# Exploring a minibinder against a Rieske domain

The target is the Rieske (2Fe-2S) region of a protein from *Rhodospirillum rubrum*.

Target sequence: MAAARSVQALCALADLGDPGARGLRVSDGDGLPLRLVVVRRGQGVFGYVNSCPHNHIPLDFRPDDFFDLDHRYIQCATHGALFLIDSGLCVEGPCKGDRLRPIALSVRDGIVFGEIP

The site consists mostly of loops, which present Asn55, Ile57, Pro58 and Asp60 through Pro63, along with Ala77 through His79. Neighboring strands add Arg25 and Arg35. The binder has 84 residues and meets this surface mainly with helices 1 and 3.

Starting binder: SPYKDNPEKYKDFYKERLAFIEKQILKLVKDPEKRKESKKKFSEAKDYLEKLFKALDDPDSSDEEIDEIIKKMKQLLFQAAQFI

A model of the two together, with the target as the first chain:
Amino acid sequence: MAAARSVQALCALADLGDPGARGLRVSDGDGLPLRLVVVRRGQGVFGYVNSCPHNHIPLDFRPDDFFDLDHRYIQCATHGALFLIDSGLCVEGPCKGDRLRPIALSVRDGIVFGEIP
Amino acid sequence: SPYKDNPEKYKDFYKERLAFIEKQILKLVKDPEKRKESKKKFSEAKDYLEKLFKALDDPDSSDEEIDEIIKKMKQLLFQAAQFI
């Protein structure tokens, strides 16, 4: 597809903590709201649509609280599904085998950018 | 207290979360008996949203009191969402 994706500044890398996560709201190519989560762990930053594949509800029930107790997984608050941070693959819960929809991220000059569909 | 620094952030956040859950109940829970149970639990959760808004506006409320209201609201919402 030759049409340009929207590349948007999402947040400062310093705002994420390590490990850290932040929920964000952006406009997609059709002007509709899209909820994202940006997750940092070590040198990696990972982006996903903030919507559980099982129930299509946002993952967090407290602002920016996206991890399980041990901060090993992204956790859906509603039914407890666990997702790998670096791939979005569901490894436990009702949507096991499904995955979070990824958002391609890049970091430039301390700012996290996302390729918004 | 993060709640006292920006109470509107938390009001907006939880209002939005309840709206999403209500939408998914109405869209996906089709069995009449399960739908009735979900709506009842959601209505109880809305009562806790009202308590939350009052506590967020109350300068004397503690963070622990607010956390407990959120915890109870979450438990009811998960029960409301169980059939999604």
């Amino acid at each position: 597809m030759a049409a340009a994706r929207s590349v948007q500044a999402l947040c400062a890398l310093a705002d994420l903590g390590d490990p850290g996560a932040r929920g964000l709201r952006v406009s997609d190519g059709d002007g509709l709201p899209l909820r994202l989560v940006v997750v940092r762990r070590g040198q990696g930053v990972f982006g996903y649509v903030n919507s559980c594949p099982h129930n299509h509800i946002p993952l967090d029930f407290r602002p920016d609280d996206f991890f399980d107790l041990d901060h090993r997984y992204i956790q859906c608050a509603t039914h407890g599904a666990l997702f790998l941070i670096d791939s979005g693959l569901c490894v436990e819960g009702p949507c096991k085998g499904d995955r979070l929809r990824p958002i391609a991220l890049s970091v430039r000059d301390g700012i996290v950018f996302g390729e918004i569909p | 207290s993060p709640y006292k620094d920006n109470p509107e952030k938390y009001k907006d956040f939880y209002k939005e979360r309840l709206a999403f859950i209500e939408k998914q109940i109405l869209k996906l829970v089709k069995d009449p008996e399960k739908r009735k149970e979900s709506k009842k639990k959601f209505s109880e959760a809305k009562d806790y949203l009202e308590k939350l808004f009052k506590a967020l506006d109350d300068p004397d409320s503690s963070d622990e009191e607010i956390d407990e209201i959120i915890k109870k609201m979450k438990q009811l919402l998960f029960q409301a969402a169980q059939f999604i």

All structures and binding effects here are computed, not measured. Each variant is compared with the template, the best design so far.

## 1. What does Tyr10Arg do?

The binder's Tyr10, in helix 1, packs against the target's Pro63.

Result: Predicted affinity falls sharply. The binder docks differently, with Arg10 against the target's Leu69. Aromatic rings pair well with proline, and a flexible, charged chain is probably a poor substitute.

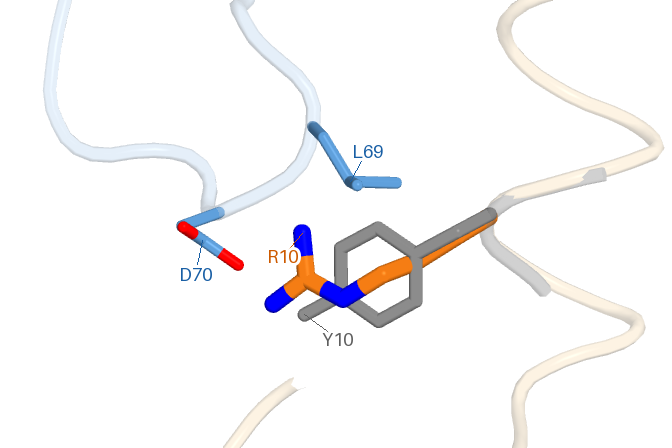
Tyr10Arg near target Leu69 and Asp70, with the old binder overlaid on the new pose (old side chain gray, new orange, target blue). In every panel, a dashed line is a polar contact in that particular model; the text counts only contacts that most of the models share.

## 2. How does Lys9Arg fare?

Next door, the binder's Lys9 also rests on target Pro63.

Result: The variant is predicted to bind much more weakly. Arg9 packs on target Leu69 and hydrogen-bonds to its backbone, while binder Arg17 loses its salt bridge to target Asp60. The new attachment may pull helix 1 out of position.

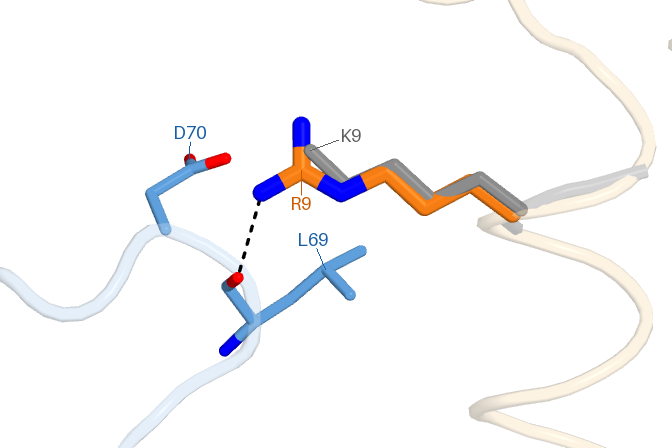
Lys9Arg near target Leu69 and Asp70, with the old binder overlaid on the new pose.

## 3. What happens with Ala81Arg?

In binder helix 3, Ala81 hydrogen-bonds through its backbone to target His79.

Result: Predicted binding is essentially unchanged, so Ala81 stays. Arg81 reaches the target's Asn55 backbone and Ile57, but binder Gln24 loses contact with Ile57. Gains and losses seem to cancel.

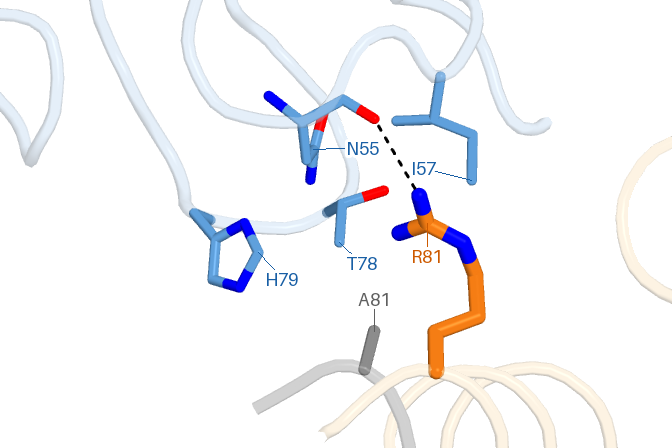
Ala81Arg with target Asn55, Ile57, Thr78 and His79.

## 4. What is the effect of Phe20Arg?

Phe20, in binder helix 1, lies against the target's Arg35 and Pro58.

Result: This mutation is expected to hurt badly, and no reliable binding pose emerges. It likely spoils a nonpolar contact while placing a positive charge beside Arg35.

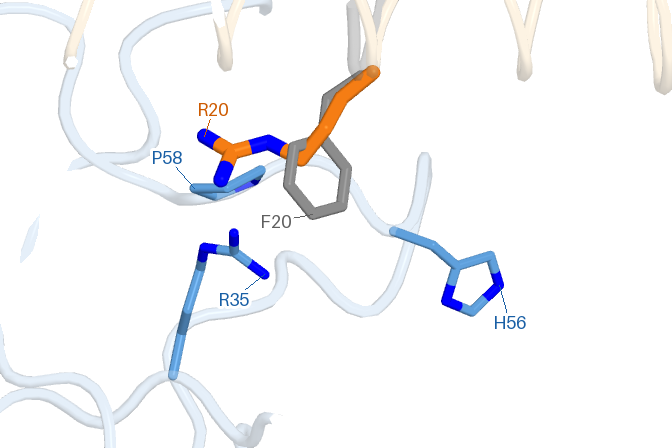
Phe20Arg overlaid on the template's pose, with target Arg35, His56 and Pro58.

## 5. Does Asp67Glu matter?

The binder's Asp67, in helix 3, forms a salt bridge with target Arg62.

Result: Predicted affinity falls. Glu67 keeps the bridge, but binder Tyr3 loses its hydrogen bond to Arg62, and binder Arg17 rearranges its contacts. The extra length may disturb the surrounding geometry.

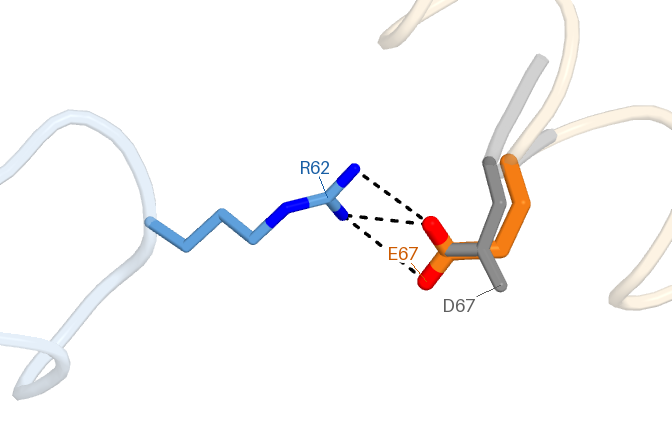
Asp67Glu with target Arg62.

## 6. What comes of Phe78Trp?

Phe78, in binder helix 3, packs against target Ala77 and Thr78.

Result: Predicted binding is greatly reduced. Trp78 touches Thr78 and His79 instead, suggesting that the larger ring cannot settle beside Ala77.

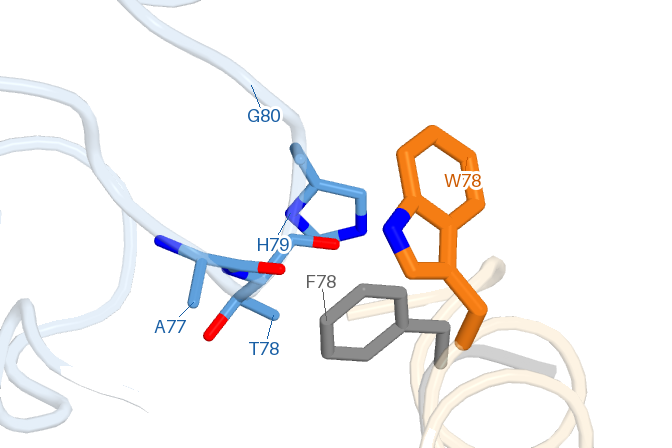
Phe78Trp with target Ala77, Thr78, His79 and Gly80.

## 7. How does Ala81Gly compare?

This mutation removes the methyl group from binder Ala81, whose backbone bonds to target His79.

Result: Predicted affinity drops steeply. Gly81 makes no lasting target contact, and binder Phe78 slips off target Ala77. Glycine's flexibility probably loosens the end of helix 3.

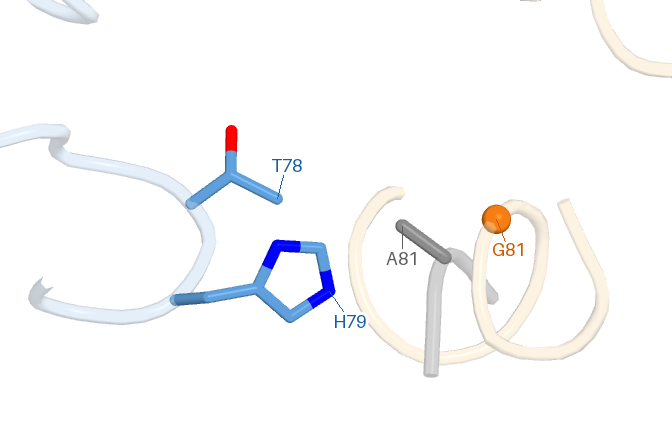
Ala81Gly with target Thr78 and His79.

## 8. What does Phe78Tyr change?

Here a hydroxyl is added to the binder ring that rests on target Ala77 and Thr78.

Result: The variant is predicted to bind more weakly. Tyr78 only grazes Thr78. As with tryptophan, a larger and more polar ring seems to fit less well than phenylalanine.

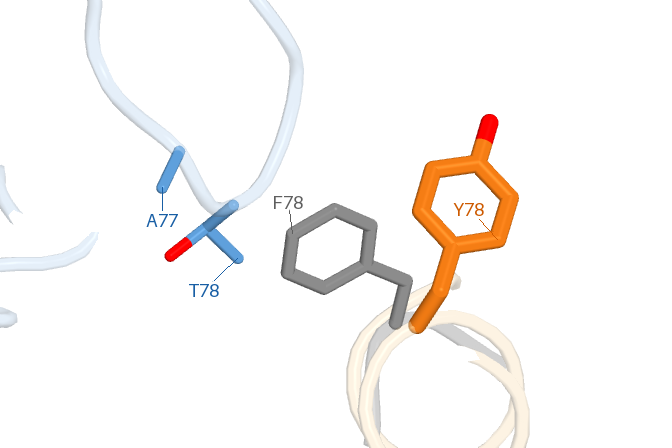
Phe78Tyr with target Ala77 and Thr78.

## 9. What about Ala81Pro?

Proline replaces binder Ala81, the backbone partner of target His79.

Result: Predicted binding is severely reduced, with no dependable pose. Proline lacks a backbone NH and distorts helices. Alanine and arginine both favor helices, so backbone shape likely matters more here than side-chain size.

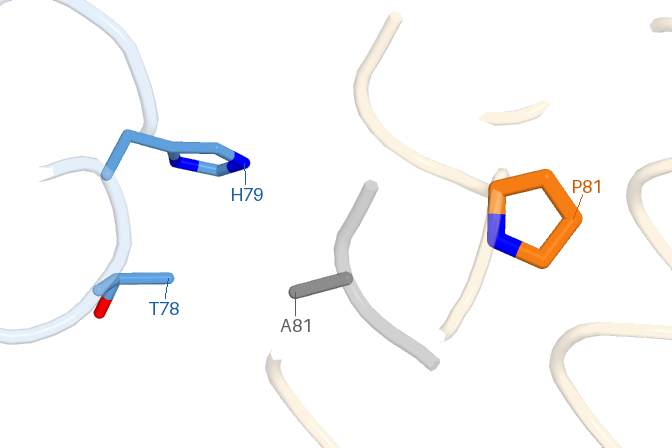
Ala81Pro overlaid on the template's pose, with target Thr78 and His79.

## 10. Where does Leu77Ala lead?

The binder's Leu77, in helix 3, packs against target Phe61.

Result: Predicted affinity rises, and this variant becomes the template. The binder's new Ala77 hardly reaches Phe61, so direct contact does not explain the gain. The smaller residue may let the ring settle among other binder side chains.

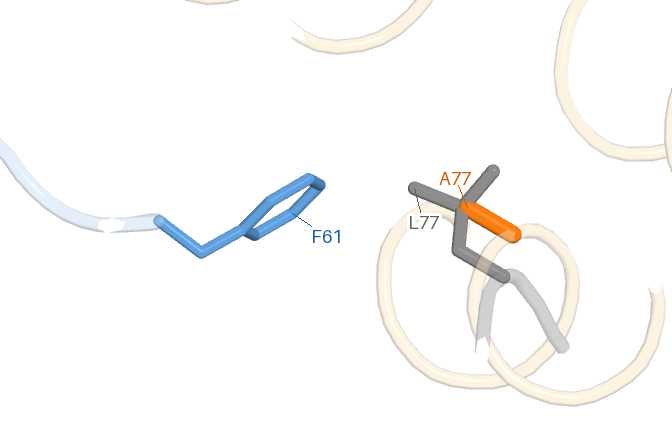
Leu77Ala with target Phe61.

## 11. How does Ile21Ala play out?

Ile21, in binder helix 1, makes a hydrophobic contact with target Ile57.

Result: The mutation is expected to hurt. The binder adopts another pose, where Ala21 just brushes target Ala77 and Thr78. A methyl group is probably too short to hold Ile57.

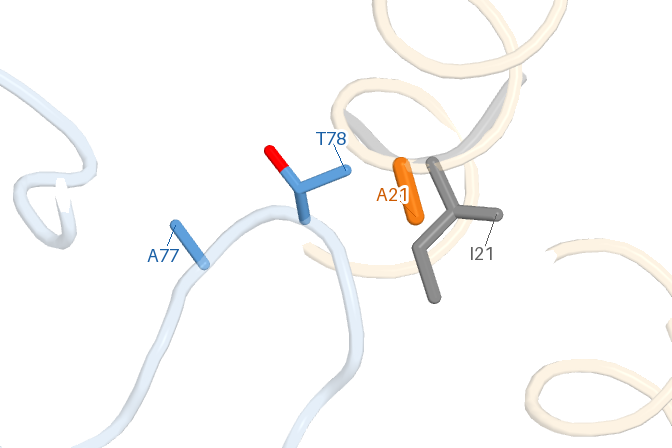
Ile21Ala near target Ala77 and Thr78, with the old binder overlaid on the new pose.

## 12. What follows from Arg17Lys?

Arg17, in binder helix 1, packs on target Pro58, Asp60 and Phe61, close to the like-charged Arg35. It grips Asp60 through both a salt bridge and a hydrogen bond to the backbone.

Result: Much weaker binding is predicted. The pose shifts, Lys17 contacts target Phe61 and Gln75, and binder Tyr10 and Phe13 leave target Pro63. Lysine apparently cannot reproduce the several bonds of arginine's flat guanidinium group.

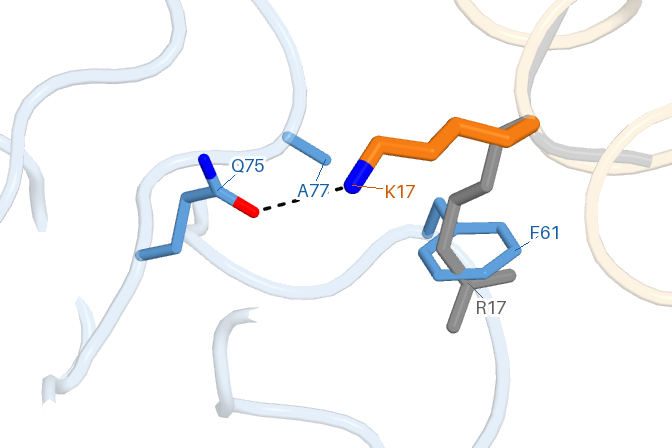
Arg17Lys near target Phe61, Gln75 and Ala77, with the old binder overlaid on the new pose.

## 13. What does Asp67Asn do?

This mutation neutralizes binder Asp67, the salt-bridge partner of target Arg62, while keeping its size.

Result: Predicted affinity falls a long way. The binder sits differently, and Asn67 has no stable target contact. Together with the glutamate variant, this suggests that both charge and length matter in this template.

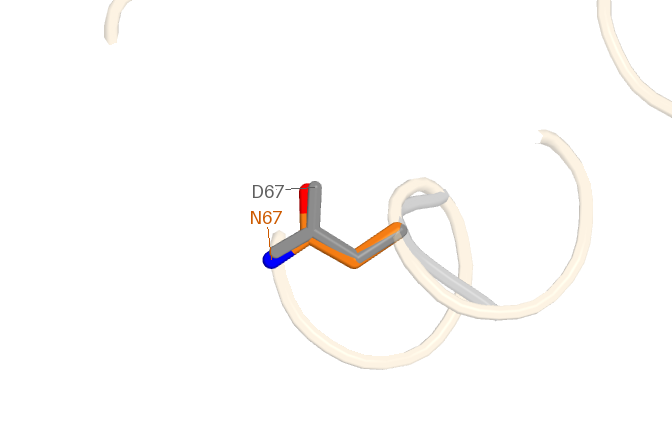
Asp67Asn, with the old binder overlaid on the new pose and no target residue close enough to draw.

## 14. How does Phe20Ile fare?

In the current template, binder Phe20 touches target Arg35, Ile57 and Pro58.

Result: Predicted binding is improved, and Ile20 joins the binder's Ala77 in the template. It keeps the Ile57 and Pro58 contacts and leaves Arg35. A compact, nonpolar side chain may suit this patch better. The gain comes even though binder Asp67 loses its bridge to target Arg62.

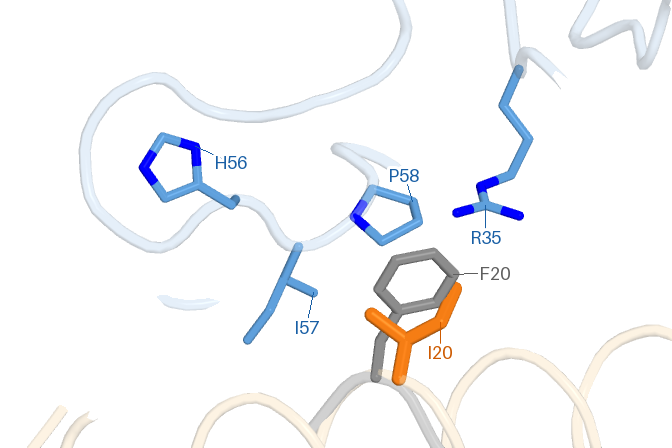
Phe20Ile with target Arg35, His56, Ile57 and Pro58.

## 15. What happens with Glu16Val?

Glu16, in binder helix 1, lies along target Arg35 and forms a salt bridge with it.

Result: The variant is predicted to bind far more weakly, and its pose is uncertain. Valine cannot pair with Arg35, which may also leave repulsion from binder Arg17 unbalanced.

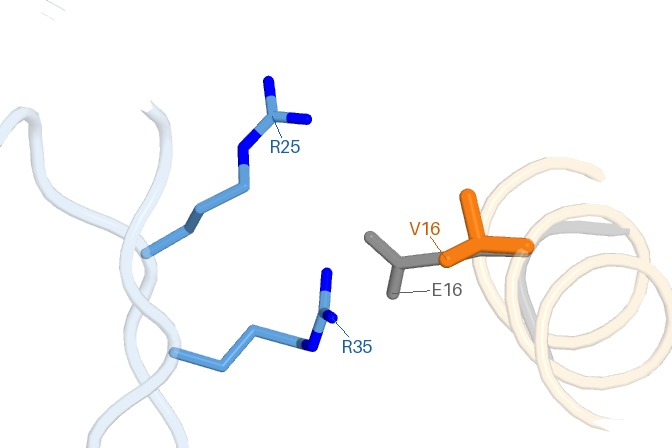
Glu16Val overlaid on the template's pose, with target Arg25 and Arg35.

## 16. What is the effect of Gln24Val?

Gln24, in binder helix 1, hydrogen-bonds to the target's Asn55 backbone and packs on Ile57.

Result: Predicted affinity holds about steady, and Gln24 stays. Val24 only skims target Asn55, His56 and Ile57. However, binder Tyr3 and Asp67 regain their bonds to target Arg62, which may compensate.

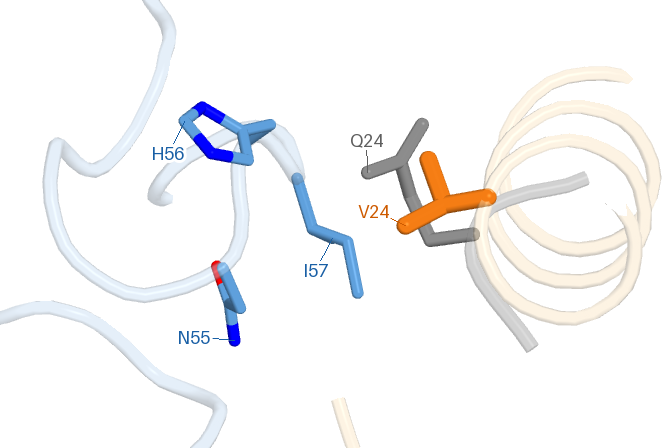
Gln24Val with target Asn55, His56 and Ile57.

## The final design

The best design carries Leu77Ala and Phe20Ile. It is predicted to bind much more tightly than the starting binder, with a confidently modelled interface.

Final binder: SPYKDNPEKYKDFYKERLAIIEKQILKLVKDPEKRKESKKKFSEAKDYLEKLFKALDDPDSSDEEIDEIIKKMKQLAFQAAQFI

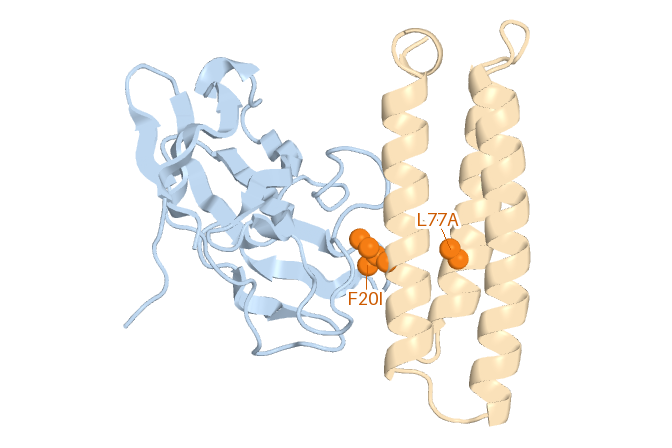
The final complex, with the target pale blue, the binder pale orange and the mutated side chains as orange spheres.

## What this target wants

The predictions favor an interface carried largely by helix 1. Binder Arg17 pairs with target Asp60, and Glu16 with Arg35. Medium-sized hydrophobic side chains, Ile20 and Ile21, cover the target's Ile57 and Pro58 patch, while Lys9 and Tyr10 rest on Pro63. Position 24 accepts either glutamine or valine.

The target's Phe61 is surrounded by binder Phe13, Tyr14, Arg17, Leu18, Met73, Lys74 and Phe78, and beside it the models prefer alanine to leucine at binder position 77. Elsewhere in helix 3, they favor phenylalanine at 78, a helix-friendly residue at 81 and aspartate at 67, although that residue's salt bridge is absent from the final model.

The changes predicted to be worth avoiding are arginine at 9, 10 or 20, loss of the acid at 16, a short side chain at 21, larger rings at 78, and glycine or proline at 81. Keeping the charge is no guarantee either: Lys9Arg, Arg17Lys and Asp67Glu all reduce predicted binding.